# Designing a minibinder against a Bacteroidota thioesterase

The binder covers an exposed strand of this thioesterase, part of a neighbouring helix and the loop at the start of the chain. A strand of the 78-residue binder runs alongside the target's, joined to it by backbone hydrogen bonds. All structures and binding changes here are computed, and none has been checked by measurement.

Target sequence: MARVKIDMPSAYRFSCAIPVRIGDVNYGGHLGNDAVVSILHESRLQFLASIGCTELDAFGTAMIMADLAVLYKGEGFYGDILTVEVTADELTSAGFDLFYRISAERDGKTAVLAEAKTGMICFNYEQRKVARLPEALKQKLI

Starting binder: SRRVPVTLVDEDGEEYDVPMPESIARVLREADGDGRVRVENLPGFDLALPDSVVLLVTFEDEDGEPQELLLVVRRQRQ

Co-folded model of the target and the binder:
């Protein structure tokens, strides 16, 4: 029977490695739900850096997270080295979605631990208004 | 992807209108009709997002397997 899924893109253009630290695990010895969100944020920053951006400076605008969804699919443990794959999709005039897949290696096999999506909105902090997606940023995301 | 609003009610009776993909909304409506959905507000969850609420939605899929979905909802005061 079908399980709930986030509609994930067919390919991811960026990946990074993030170790699970002891502070990331809960009393049950598993990667905590809050730690997963922090790992997503770290991977987002690494992705943005790979295209020459930060959340505060992306070709003349900032960006903010408008929403987040995380589907937890497996357990992470202290000592895991997580692979976080990130890609952008669903571009609009003022924003885009980032899609994430977190996995770990288990006995030579890849286990998917979480799938996630963040809605990103370009934002001008001085004017406190939503901004247009800069063309230069758009070109880096496609 | 299409997003539809879903009203979630936490254990304290607080209501939240949460946009989510239609496929997820359908599963949650079916599970909620059978009393298989639990919604927890996680107020100590530090996401560095002002005016947001973090909800943990626990439900059973059609096969009875437990699923956990974390949602961040921005409070709208404008």
């Amino acid at each position: 029977m079908a399980r709930v899924k986030i509609d994930m893109p067919s390919a991811y253009r960026f990946s990074c490695a993030i170790p699970v630290r002891i502070g990331d695990v809960n009393y049950g010895g598993h990667l905590g739900n809050d730690a997963v969100v922090s790992i997503l944020h770290e991977s987002r920053l690494q992705f943005l850096a790979s295209i020459g951006c930060t959340e505060l400076d992306a070709f003349g605008t900032a960006m903010i997270m408008a929403d987040l969804a995380v589907l937890y699919k497996g357990e992470g443990f202290y000592g895991d080295i997580l692979t976080v794959e990130v890609t952008a999709d669903e571009l609009t005039s003022a924003g885009f979605d980032l899609f994430y897949r977190i996995s770990a290696e288990r006995d030579g096999k890849t286990a998917v631990l979480a799938e996630a999506k963040t809605g990103m909105i370009c934002f001008n902090y001085e004017q406190r208004k939503v901004a247009r997606l800069p063309e230069a940023l758009k070109q880096k995301l496609i | 992807s299409r997003r539809v609003p879903v009203t979630l009610v936490d254990e304290d009776g607080e209501e939240y209108d949460v946009p989510m993909p239609e496929s997820i909304a359908r599963v949650l409506r079916e599970a909620d009709g059978d009393g298989r959905v639990r919604v927890e507000n996680l107020p100590g969850f530090d996401l560095a997002l002002p005016d947001s609420v973090v909800l943990l939605v626990t439900f059973e899929d059609e096969d009875g397997e437990p699923q956990e979905l974390l949602l961040v909802v921005r409070r709208q005061r404008q």

Each round is compared with the current lead, initially the starting binder. Mutations are always in the binder.

## Charged residues at the rim

Would glutamate 65 to aspartate be worth keeping? Not especially; predicted binding barely changes. Glu65 only grazes the target's Arg3, while the shorter aspartate forms a salt bridge with it, perhaps too exposed to water to add much. The lead keeps Glu65.

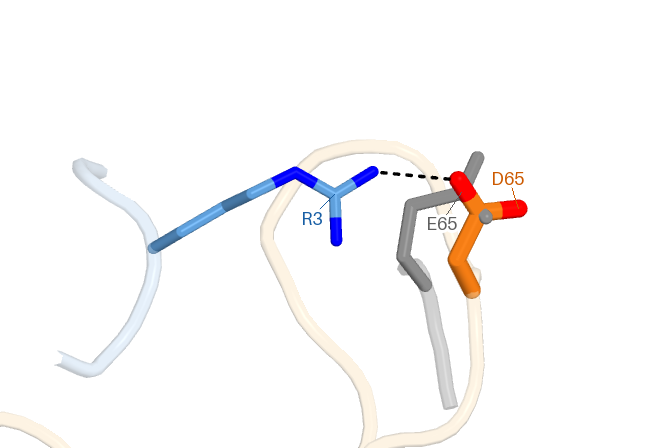
Glutamate 65 to aspartate beside target Arg3, with the old side chain gray, the new one orange and target residues blue. In every panel, a dashed line is a polar contact in that particular model; the text follows the consensus of the predictions, so the two can differ.

Is arginine 3 to tyrosine an upgrade? Yes, in the prediction, and it joins the lead. The arginine, in the binder's first strand, puts a positive charge near the target's Lys117. Tyrosine rests against that lysine instead, probably relieving the repulsion.

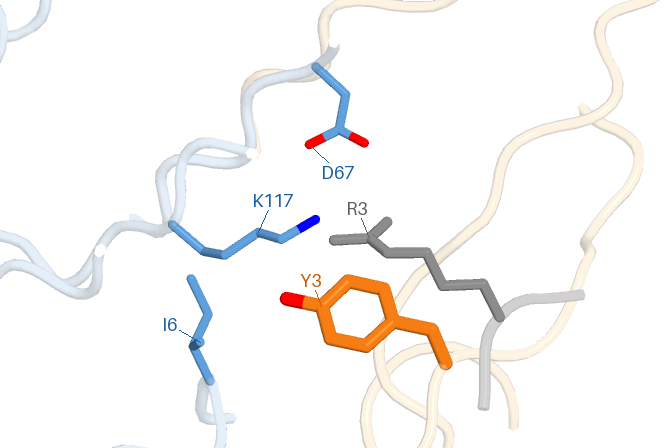
Arginine 3 to tyrosine near target Ile6, Asp67 and Lys117.

## The paired strands and their surroundings

Does leucine 70 to isoleucine make the binder less effective? Yes, far less by prediction. Leu70, in the pairing strand, shares a backbone hydrogen bond with target Val70 and leans on target Tyr72. Isoleucine leaves no reliable bound structure, although it is just as hydrophobic, suggesting that shape matters here.

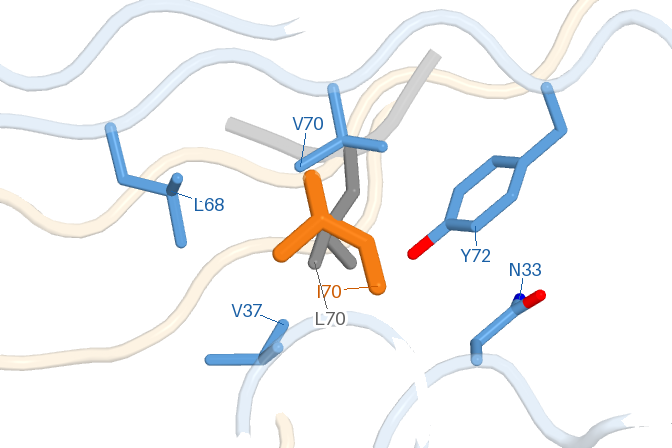
Leucine 70 to isoleucine near target Val37, Val70 and Tyr72.

What should we expect from phenylalanine 59 to tyrosine? Binding is likely impaired. Phe59, on an adjacent strand, lies against target Val4, and tyrosine holds no lasting contact. Its hydroxyl may suit this nonpolar spot poorly.

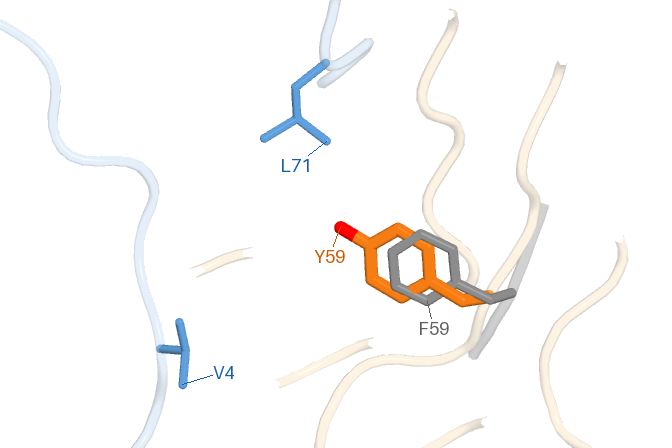
Phenylalanine 59 to tyrosine near target Val4 and Leu71.

Would leucine 69 to phenylalanine be worth adopting? No, predicted binding declines. Leu69, in the pairing strand, touches target Leu71. The ring also reaches the target's Ile6, Ala69 and Val70, and binder Val27 picks up target Ala2. The added contacts do not explain the decline.

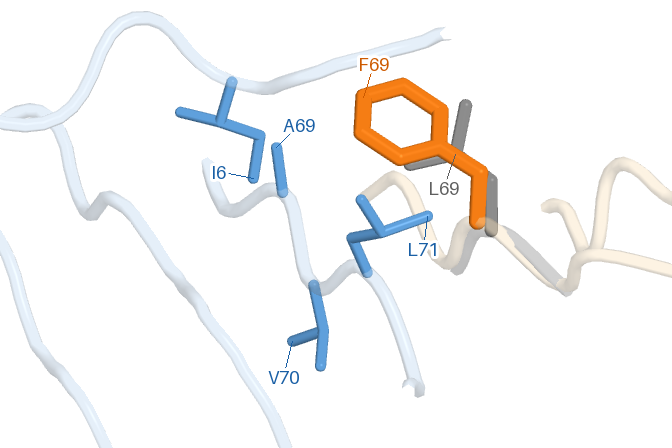
Leucine 69 to phenylalanine near target Ile6, Ala69, Val70 and Leu71.

Is phenylalanine 59 to histidine, together with glutamate 68 to leucine, an upgrade? No, it is a steep predicted downgrade. Phe59 covers target Val4, while Glu68 lies against target Tyr72 and bonds to its backbone. The variant cannot be placed with confidence, and either mutation could be responsible.

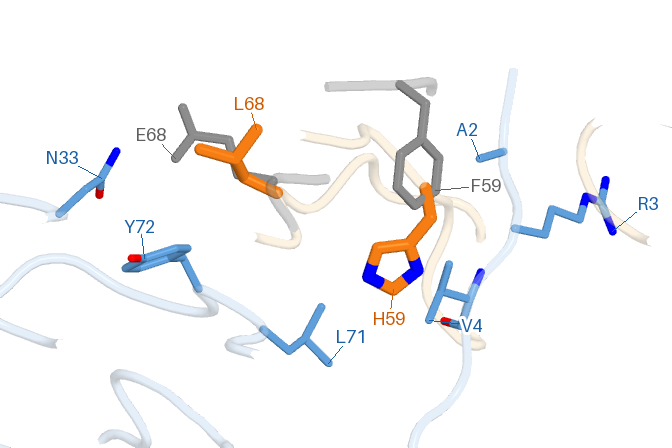
Phenylalanine 59 to histidine and glutamate 68 to leucine near target Val4, Asn33 and Tyr72.

Does leucine 70 to aspartate weaken the binder? Yes, severely in the model. No dependable complex remains to show the contacts with target Val70 and Tyr72. A short, charged side chain is probably costly in leucine's hydrophobic surroundings.

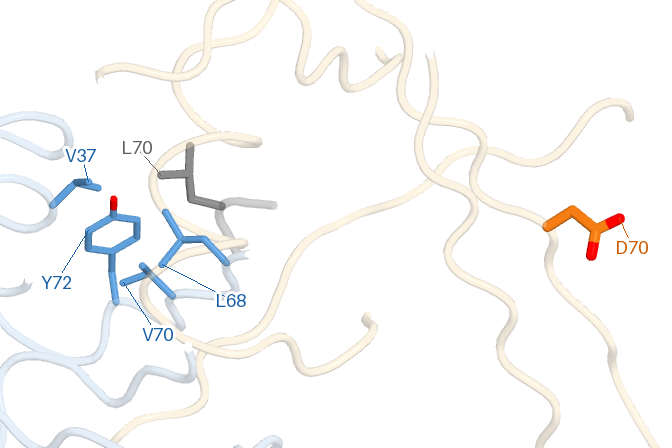
Leucine 70 to aspartate, laid onto the earlier design's pose, near target Val70 and Tyr72.

What is the outlook for glutamate 30 to alanine with glutamate 68 to arginine? Binding is likely improved, and both enter the lead. Position 30, in the binder's helix, has no stable target contact either way. Arg68 retains both interactions with target Tyr72 and adds a hydrogen bond to target Asn33. That bond is a plausible cause, though the pair is not separated here.

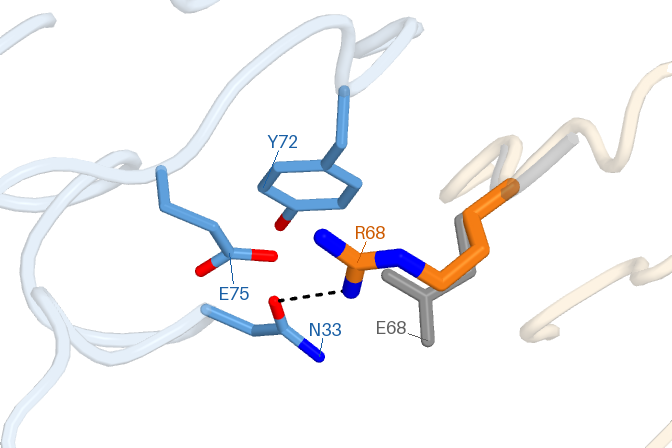
Glutamate 68 to arginine near target Asn33, Tyr72 and Glu75.

Would phenylalanine 45 to tyrosine plus leucine 69 to glutamine be worth keeping? No, predicted binding falls sharply. Phe45, in a loop, sits on the target helix at Asn33, Asp34 and Val37, and Leu69 meets target Leu71. Both sites become more polar and no convincing complex emerges, so the blame cannot be divided.

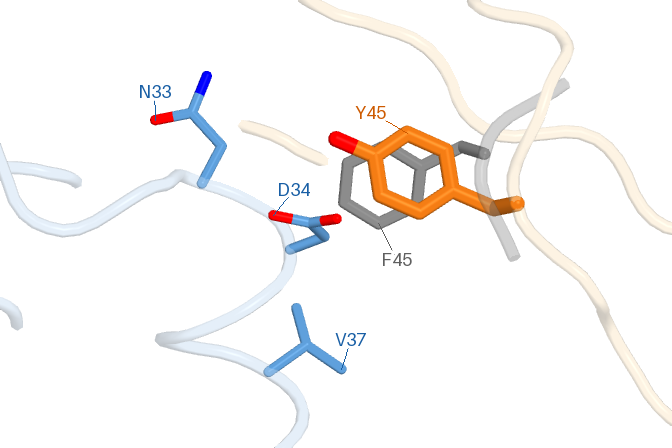
Phenylalanine 45 to tyrosine, laid onto the earlier design's pose, near target Asn33, Asp34 and Val37.

Is valine 27 to alanine an upgrade? No, it is a predicted sideways move, and the lead keeps valine. This helix residue presses on target Val4, which alanine only brushes. Meanwhile binder Arg68 gains a salt bridge to target Glu75, possibly offsetting the loss.

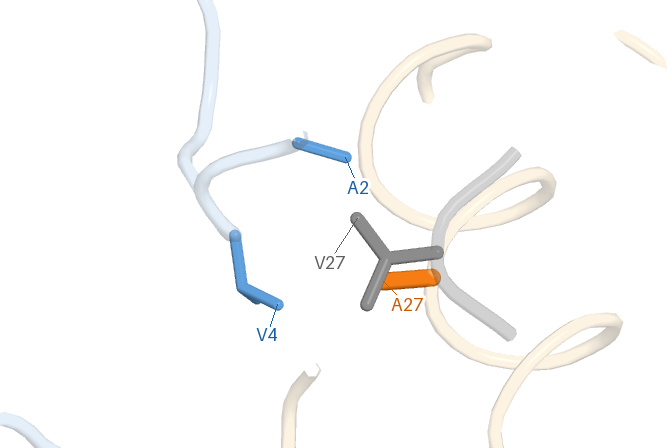
Valine 27 to alanine near target Ala2 and Val4.

Does leucine 70 to histidine make the binder less effective? Yes, the predicted loss is large, again without a trustworthy complex. A polar ring, like isoleucine and aspartate, seems unable to reproduce leucine's fit beside target Val70 and Tyr72.

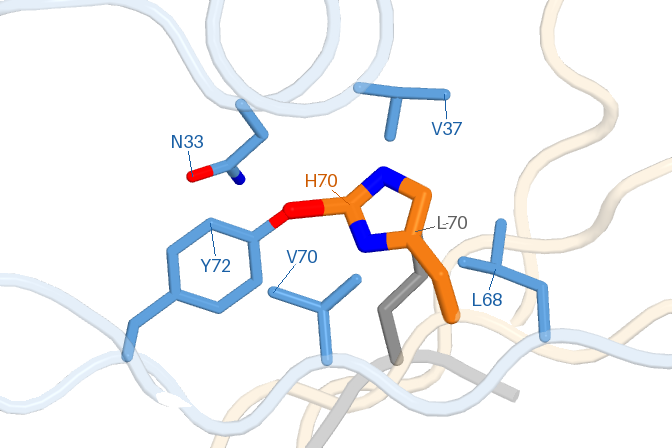
Leucine 70 to histidine near target Val37, Val70 and Tyr72.

What should we expect from arginine 68 to isoleucine? Binding is likely impaired. Isoleucine preserves both interactions with target Tyr72 but cannot hydrogen-bond to target Asn33. Binder Leu70 gains contact with target Val70, while binder Leu47 and Arg74 lose target Val37 and Ala66, respectively. This supports a role for arginine's long, polar reach.

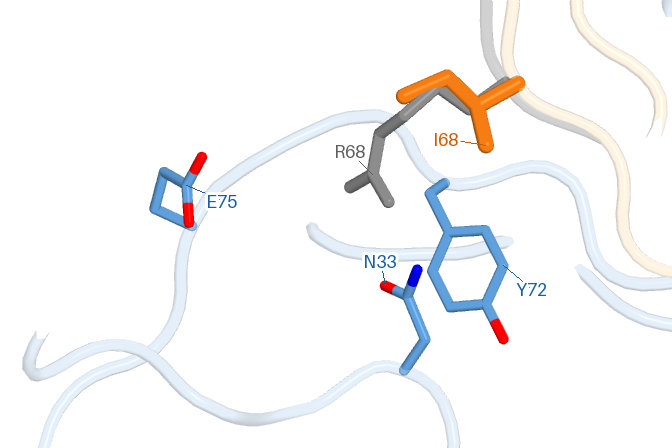
Arginine 68 to isoleucine near target Asn33, Tyr72 and Glu75.

Would valine 72 to isoleucine be worth adopting? Yes, predicted binding improves, and it joins the lead. Both residues lie against target Leu68 and bond to its backbone. Binder Ile24, Leu47 and Leu49 lose contact with target Lys5, Val37 and Met65, respectively. The extra carbon may fill space better, but the contacts do not account for the gain.

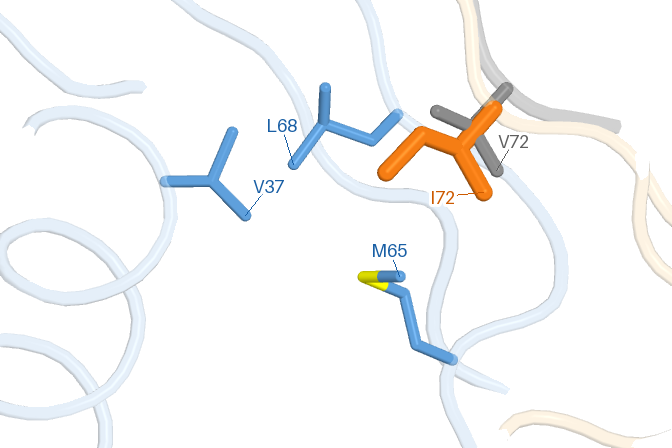
Valine 72 to isoleucine near target Val37, Met65 and Leu68.

## Behind the interface and along the target strand

Is tyrosine 16 to phenylalanine an upgrade? No, it is a major predicted downgrade. Neither residue, in the binder's second strand, holds a target contact. Elsewhere, binder Tyr3 hydrogen-bonds to target Lys117, binder Arg68 pairs with target Glu75, and binder Leu70 touches target Leu68. These gains leave the result unexplained; the hydroxyl may support the binder's own fold.

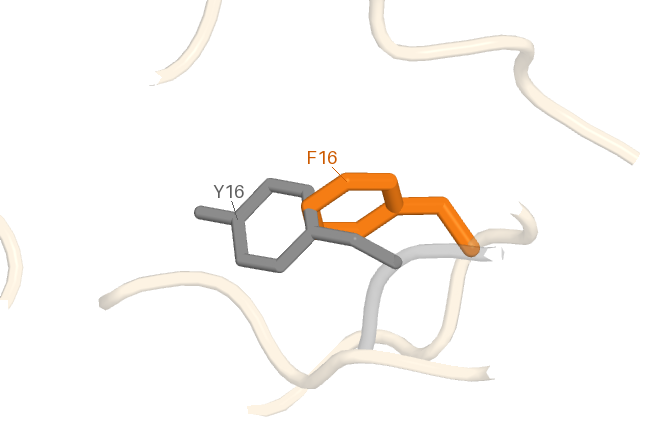
Tyrosine 16 to phenylalanine, with the old binder laid onto the new pose and no target residue close enough to draw.

Does phenylalanine 45 to valine with arginine 74 to phenylalanine weaken the binder? Yes, greatly by prediction. Phe45 covers the target helix, while Arg74, further along the pairing strand, skims target Ile64 and Ala66. The variant has no credible bound structure. Losing the ring at 45 may be the cause, but neither mutation is tested alone.

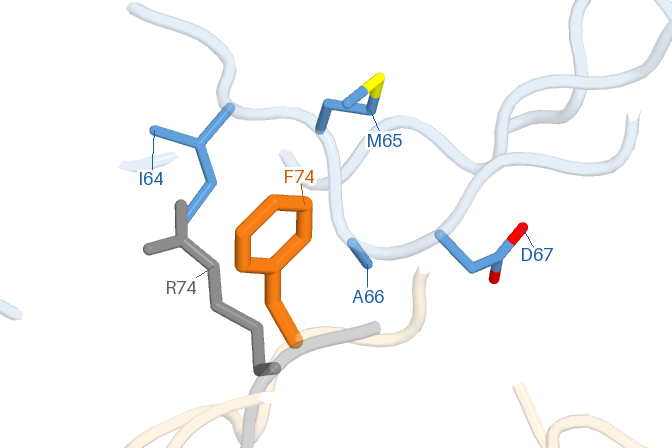
Arginine 74 to phenylalanine near target Ile64, Met65, Ala66 and Asp67.

What is the outlook for leucine 69 to lysine? Binding is likely much impaired. Leucine's contact with target Leu71 gives way to an uncertain placement of the whole binder. Charge probably suits this hydrophobic patch badly, and the earlier phenylalanine result suggests that size matters too.

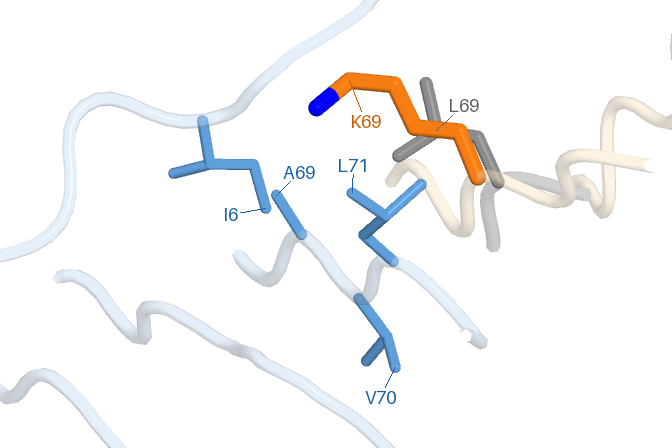
Leucine 69 to lysine near target Ile6, Ala69, Val70 and Leu71.

Would serine 52 to glutamine be worth keeping? Yes, predicted binding improves, and it enters the lead. Ser52, on the strand that also carries Phe59, makes no lasting target contact. The longer glutamine hydrogen-bonds to the backbone of target Met65 and Ala66, probably satisfying exposed polar groups there.

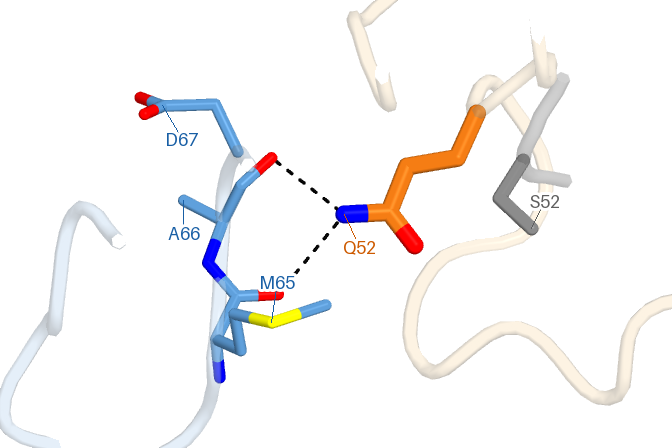
Serine 52 to glutamine near target Met65, Ala66 and Asp67.

## What this surface asks of a binder

The best design carries Tyr3, Ala30, Gln52, Arg68 and Ile72. It is predicted to bind far better than the starting binder, with a confidently modelled interface.

Final binder: SRYVPVTLVDEDGEEYDVPMPESIARVLRAADGDGRVRVENLPGFDLALPDQVVLLVTFEDEDGEPQRLLLIVRRQRQ

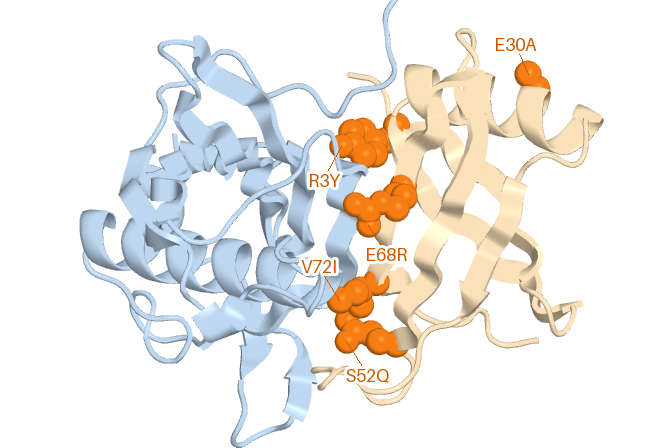
The final complex, with the target pale blue, the binder pale orange and side chains that differ from the start as orange spheres.

The predictions favor a paired strand in which binder positions 68, 70 and 72 bond to the backbone of target Tyr72, Val70 and Leu68. They prefer leucine at 69 and 70, and isoleucine at 72. Binder Phe59, with Ile24 and Val27, covers target Val4, although position 27 tolerates alanine. Binder Phe45 meets the target helix and seems worth retaining, though it is only ever changed alongside another mutation.

Around this hydrophobic centre, the predictions favor long polar side chains: Arg68 reaching target Asn33, and Gln52 reaching the backbone of target Met65 and Ala66. They also prefer tyrosine to arginine at binder position 3, although its contact with target Lys117 does not persist in the final model.

The changes to avoid, by these predictions, are charge or altered shape at binder positions 69 and 70, a hydroxyl on binder Phe59, and loss of the hydroxyl from binder Tyr16, even though that residue lies away from the target.